# A nanobody against FlgB

The target is the bacterial flagellar basal body rod protein FlgB.

Target sequence: MNFNLWSSDVLKIIQKGIDTAALRQKVIANNVANINTPGFKRSEVTFEENLKKALQEKSTPSQGITLGEVTPRVIRDGRTTMRNDLNNVDLDIEMLNLSSNQIKYNGLVQLLSDRYSTMRYIINEGRR

Starting nanobody, numbered sequentially along the chain: QVQLQESGGGLVQAGGSLRLSCTVSGRIYSWDIMGWFRQAAGKGREFVAAMVWNGDGAYHTDSVKGRFTISKDSAKNTMYLQMNSLKPEDTAVYYCAHDPNFGGYFSEKNFDNWGQGTQVTVSS

Nothing here has been tested at the bench: all structures and effects on binding are model predictions.

## The target's helical face

Q: Is the interaction with the target likely to be reinforced by Trp31→Phe in the nanobody's CDR1?

A: No, it is likely undermined. Trp31 lies against target Ile103 and Lys104, and its backbone hydrogen-bonds to target Ser100. A smaller ring might cover this patch less well, but the variant has no reliable placement on the target to confirm that. The starting design stays.

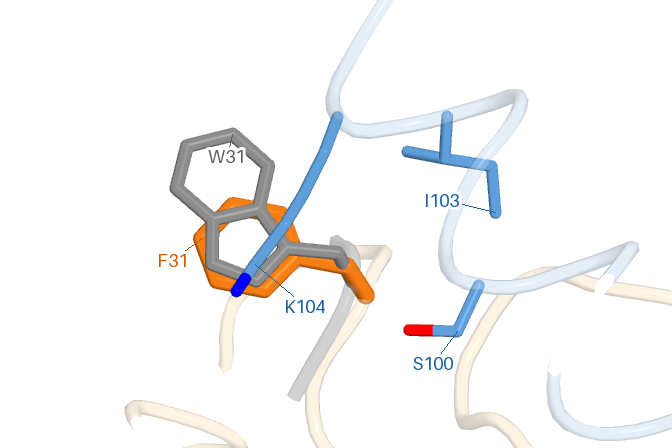
Trp31→Phe beside target Ser100, Ile103 and Lys104, with the old side chain gray, the new one orange and target residues blue. The close-ups each come from a single predicted structure, whose polar contacts are dashed; some don't hold up in repeat predictions, and the text doesn't count them.

Q: What happens to predicted binding if we go with Gly55→Ile in CDR2?

A: It gets much weaker. Gly55 only grazes target Ser99 and Ile103, and with isoleucine the model cannot settle on a binding arrangement. The turn may need glycine's small size or backbone freedom. The swap is dropped.

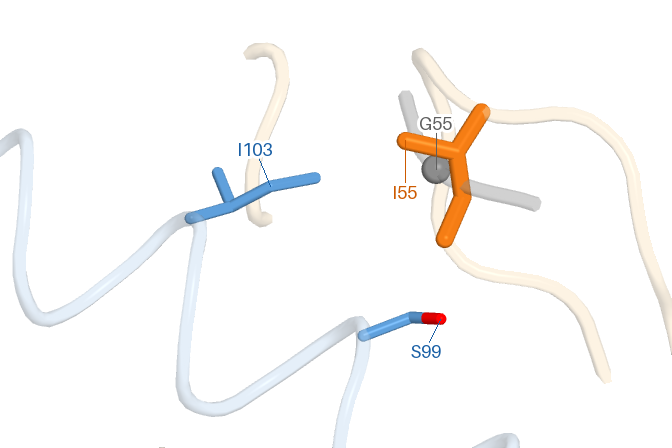
Gly55→Ile near target Ser99 and Ile103.

Q: Does combining Gly57→Leu in CDR2 with Phe102→Arg and Phe106→Gln in CDR3 favour binding or disfavour it?

A: It disfavours it, by prediction. Leu57 rests on target Met95 and Leu96, which glycine only brushed. Arg102 trades contact with target Lys52 for a salt bridge to Glu49. Gln106 still reaches target Ile93 and Asn97 but loses Leu96.

The nanobody also shifts, and its Asp56 and Asn101 lose hydrogen bonds to target Ser99 and Ser100. These losses may outweigh the gains, though no single swap can be blamed. None is kept.

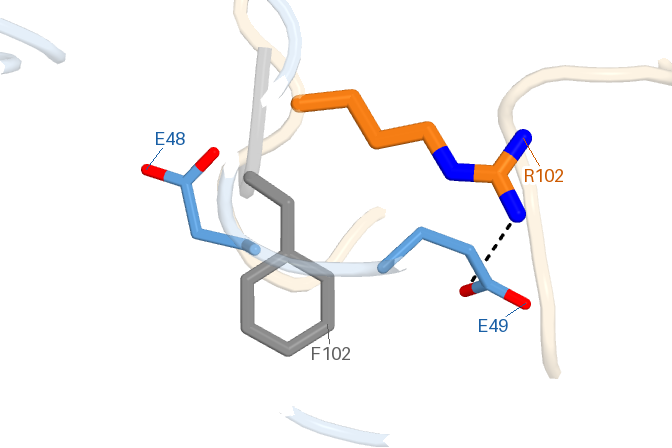
Phe102→Arg near target Glu48 and Glu49, with the old binder laid onto the new pose.

Q: Tell me if Ser30→Leu in CDR1 is expected to compromise binding.

A: Yes, severely. Ser30 makes only glancing contact with target Ile103. Leucine could in principle pair with that hydrophobic residue, yet no dependable complex emerges. Its bulk perhaps disturbs the loop, and the starting design remains the best so far.

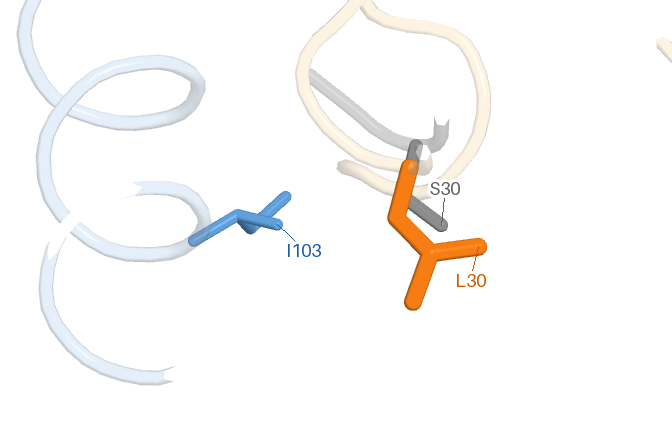
Ser30→Leu next to target Ile103.

Q: Is the interaction likely to be reinforced by Tyr59→Ile in CDR2?

A: Yes, it is likely reinforced. Tyr59 sits against target Asp92 and Ile93. Isoleucine keeps both contacts and adds Leu96, suggesting that a compact, branched hydrophobe fits this patch better. Over in CDR3, the Gly103 backbone and Tyr105 each gain a hydrogen bond to target Arg24. This becomes the best design so far.

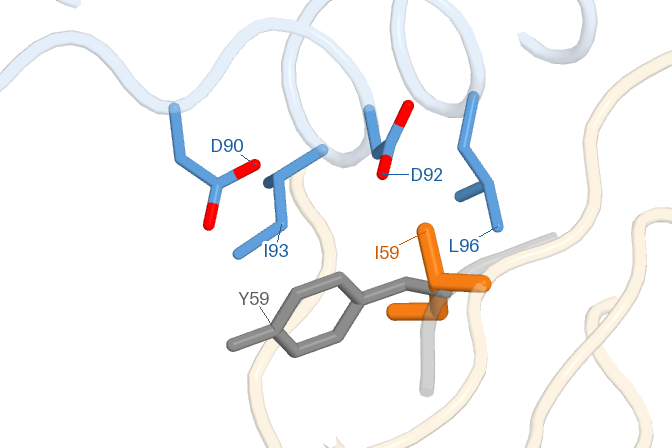
Tyr59→Ile with target Asp90, Asp92, Ile93 and Leu96.

## CDR3 and its surroundings

Q: What happens to predicted binding with Gly55→Arg in CDR2, plus Asn101→Leu and Tyr105→Lys in CDR3?

A: It drops sharply, and the model finds no convincing complex. The nanobody's Asn101 hydrogen-bonds to target Ser100, which a leucine side chain cannot do. Tyr105 nestles among target Arg24, Ile28, Glu44, Val45 and Asn97, hydrogen-bonding to Arg24 and the Val45 backbone. Lysine would bring positive charge near Arg24, while Arg55 adds bulk where isoleucine fared badly. Any of the three could be responsible, and all are discarded.

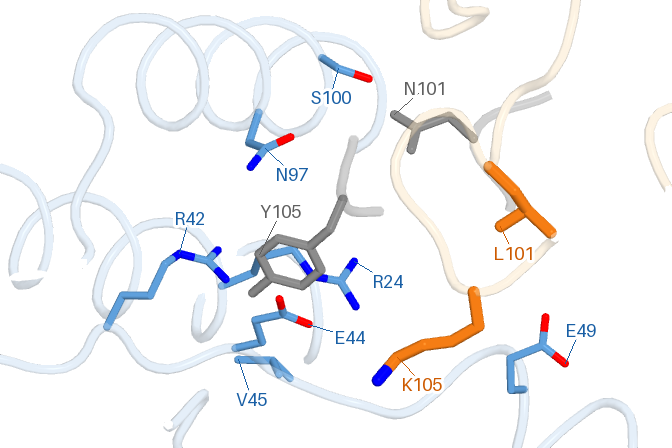
Tyr105→Lys and Asn101→Leu, laid onto the earlier design's pose, with target residues including Arg24, Glu44, Val45 and Ser100.

Q: Do Phe102→Leu, Gly104→Asp and Phe106→His, all in CDR3, together favour binding or disfavour it?

A: They strongly disfavour it in the model. Leu102 keeps target Glu48 but loses Lys52. Asp104 meets target Thr46 and Glu49, placing its negative charge close to both Glu48 and Glu49. His106 only skims target Ile93, giving up phenylalanine's contact with Leu96 and backbone hydrogen bond to Asn97.

The nanobody's Tyr105 also loses target Arg24, and Asp56 its bond to target Ser99. Repulsion and poorer hydrophobic cover plausibly both contribute. The best design so far is unchanged.

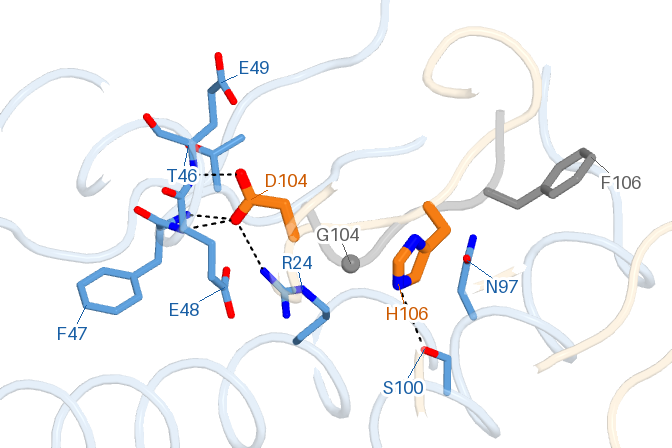
Gly104→Asp and Phe106→His among target residues including Thr46, Glu48, Glu49 and Asn97.

Q: Tell me if Tyr105→Asp alone is expected to compromise binding.

A: Yes, badly. Aspartate might pair with target Arg24, but it is probably too short to reproduce tyrosine's broad contact and its bond to the target's Val45 backbone. It could also repel target Glu44. The variant cannot be placed with confidence, so Tyr105 stays.

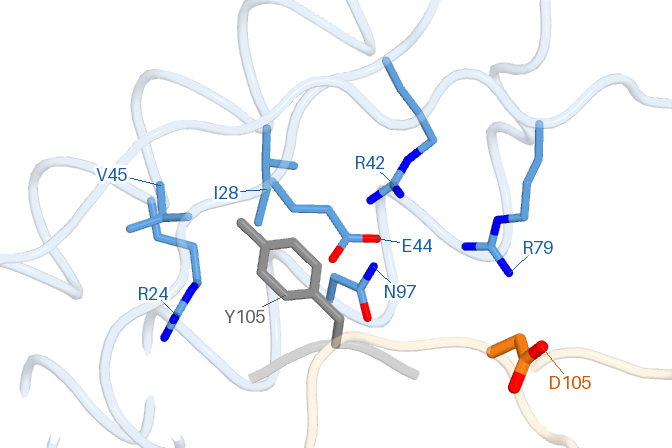
Tyr105→Asp, laid onto the earlier design's pose, with target residues including Arg24, Ile28, Glu44 and Val45.

## Around target Ile103

Q: Is the interaction likely to be reinforced by Trp31→Thr in CDR1?

A: No, it is likely left about as it is. Tryptophan touches target Ser100, Ile103 and Lys104, whereas threonine keeps only Ile103. The nanobody's Ile33 also loses target Leu96, and CDR3 loses backbone bonds to target Lys104 and Arg24. The contacts do not explain why this costs so little. With no gain, the swap is not adopted.

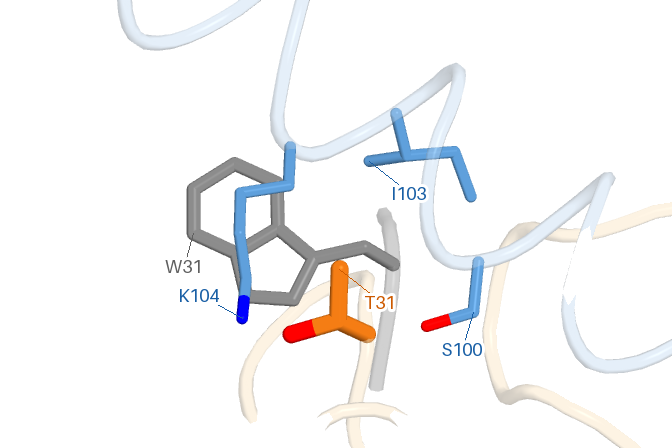
Trp31→Thr beside target Ser100, Ile103 and Lys104.

Q: What happens to predicted binding if we go with Gly55→Lys in CDR2?

A: It becomes far weaker. Glycine's light touch on target Ser99 and Ile103 gives way to a complex the model cannot resolve. Since hydrophobic and charged replacements fare alike, size or backbone shape seems a likelier cause than charge. Gly55 is retained.

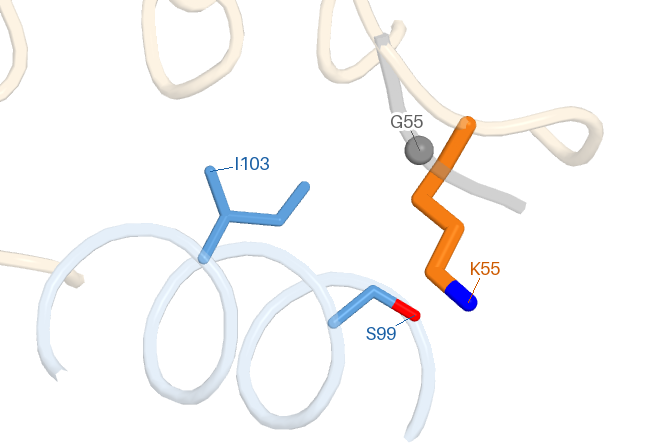
Gly55→Lys near target Ser99 and Ile103.

## The target's charged residues

Q: Does Gly104→Tyr in CDR3 favour binding or disfavour it?

A: It is predicted to disfavour it greatly. Glycine hardly meets target Arg24, Asn97 and Lys104, while tyrosine presses against target Arg24, Glu48, Asn101 and Lys104. Meanwhile the nanobody's Tyr105 loses its hydrogen bond to target Arg24, Phe102 leaves target Lys52, and Trp31 stops resting on target Ser100. The ring appears to displace useful neighbours, so glycine stays.

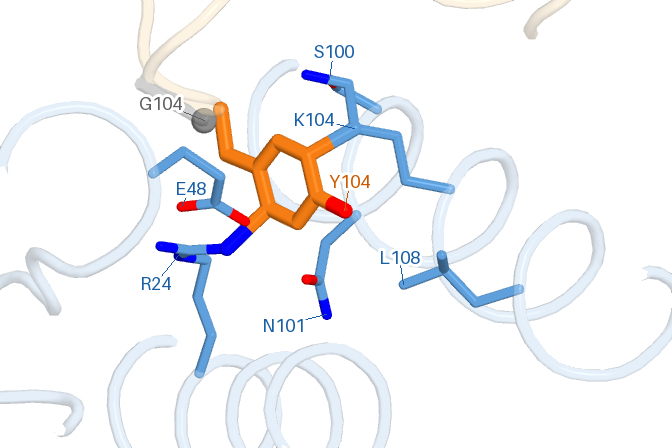
Gly104→Tyr among target residues including Arg24, Glu48, Asn101 and Lys104.

Q: Tell me if Ser107→Arg in CDR3 is expected to compromise binding.

A: It is not; it should strengthen it. Serine has no consistent contact with the target, but the long arginine forms a salt bridge with target Glu44. That attraction apparently outweighs the nearby positive charges of target Arg42 and Arg79. Arg107 joins Ile59 in the best design so far.

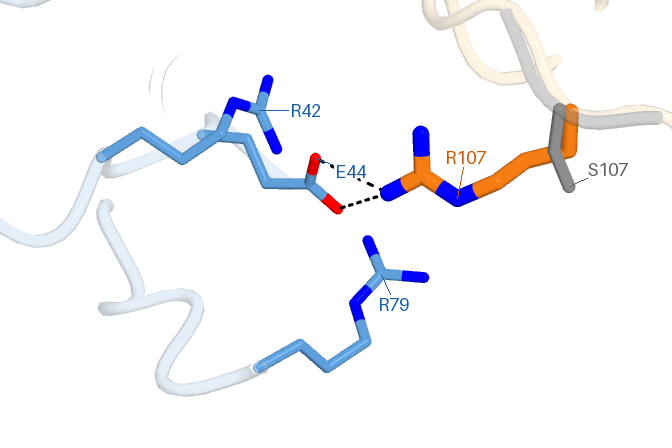
Ser107→Arg with target Arg42, Glu44 and Arg79.

## CDR1 and CDR3 near target Lys104

Q: Is the interaction likely to be reinforced by Ser30→Gly, Trp31→Phe and Ile33→Leu together in CDR1?

A: Yes, it is likely reinforced. Gly30 still brushes target Ile103, Phe31 preserves tryptophan's contacts with target Ser100, Ile103 and Lys104, and Leu33 still meets target Leu96. The only contact to change is a loss, between the nanobody's Tyr105 and target Ile28, so the contacts leave the gain unexplained.

Phe31 alone set back the starting design, which suggests that its effect depends on the surrounding sequence. No single swap earns the credit, and all three are carried forward.

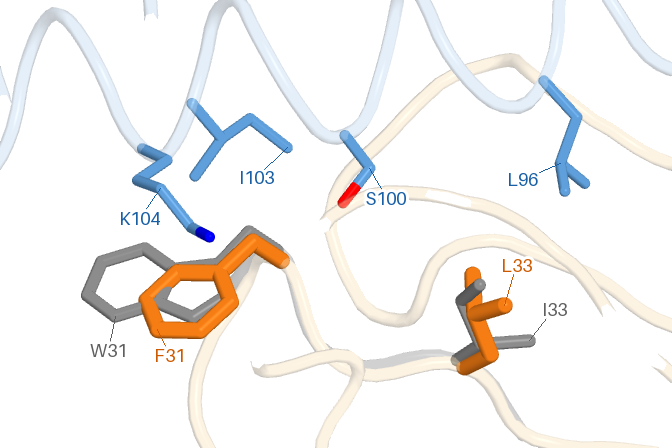
Trp31→Phe and Ile33→Leu with target Leu96, Ser100, Ile103 and Lys104.

Q: What happens to predicted binding with Gly103→Asn in CDR3?

A: It gets much weaker. Asparagine keeps glycine's backbone hydrogen bond to target Arg24 and adds contact with target Glu48, so the contacts do not account for the drop. The loop may need a conformation that glycine adopts more easily. The swap is left out.

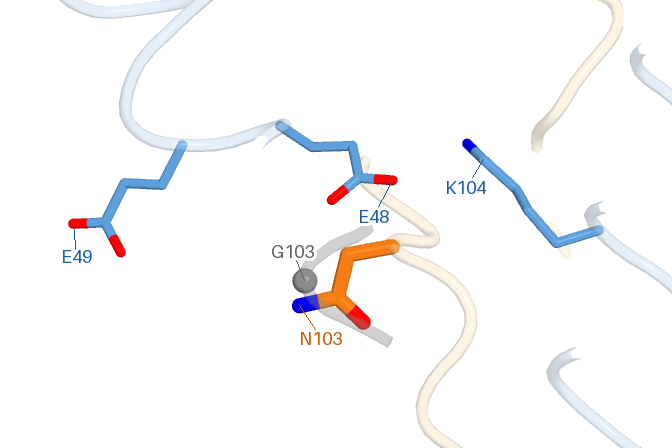
Gly103→Asn near target Glu48, Glu49 and Lys104.

Q: Does Phe31→His in CDR1 favour binding or disfavour it?

A: Neither, the model suggests. Histidine lies against the same target residues, Ser100, Ile103 and Lys104, and keeps the backbone hydrogen bond to Ser100. A more polar ring seems to serve about equally well here, and Phe31 remains.

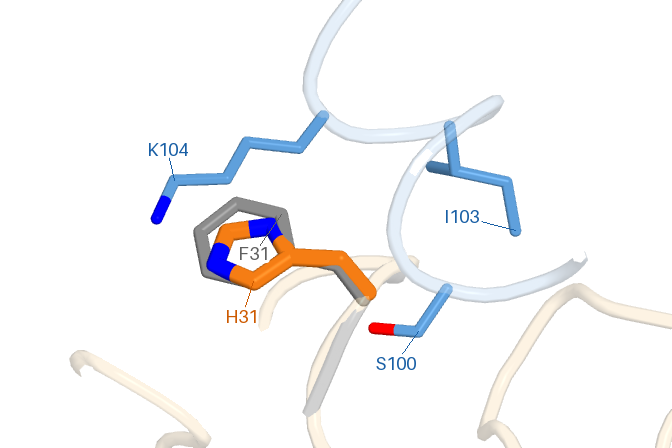
Phe31→His beside target Ser100, Ile103 and Lys104.

## What FlgB wants from a binder

The best design overall carries Ser30→Gly, Trp31→Phe, Ile33→Leu, Tyr59→Ile and Ser107→Arg. It is predicted to bind far better than the starting nanobody, with a confidently modelled interface.

Final sequence: QVQLQESGGGLVQAGGSLRLSCTVSGRIYGFDLMGWFRQAAGKGREFVAAMVWNGDGAIHTDSVKGRFTISKDSAKNTMYLQMNSLKPEDTAVYYCAHDPNFGGYFREKNFDNWGQGTQVTVSS

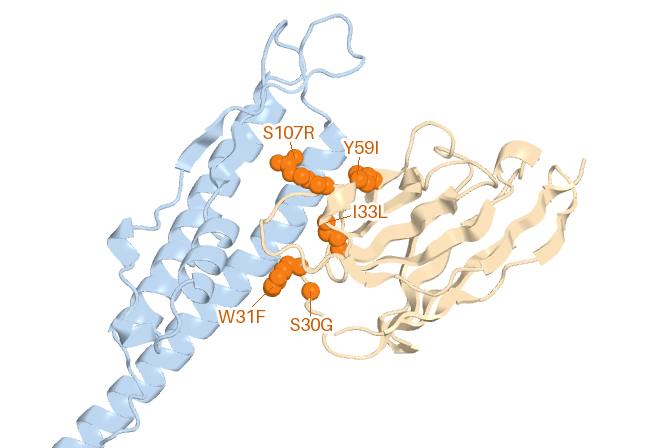
The whole final complex, with the target pale blue, the binder pale orange and side chains that differ from the start as orange spheres.

The predictions favour hydrophobic cover for target Ile93 and Leu96, supplied by the nanobody's Leu33, Val52, Ile59 and Phe106. Polar contacts border this patch: the nanobody's Asp56 backbone bonds to target Ser99, Asn101 to target Ser100, and framework Lys65 pairs with target Asp92. Binder position 31, facing target Ile103 and Lys104, accepts several side chains, depending on context.

In CDR3, they favour keeping Phe102 against target Glu48 and Lys52, and Tyr105 with its broad ring and hydrogen bonds to target Arg24 and Val45. A long, positive side chain at binder position 107 suits target Glu44.

They argue against replacing the binder's glycines at 55, 103 and 104, adding bulk at 30, or putting aspartate at 105. Negative charge near target Glu48 and Glu49 also looks unwise, though it appears only alongside other swaps. New contacts seem most useful when they leave the loops' shape and existing hydrogen bonds intact.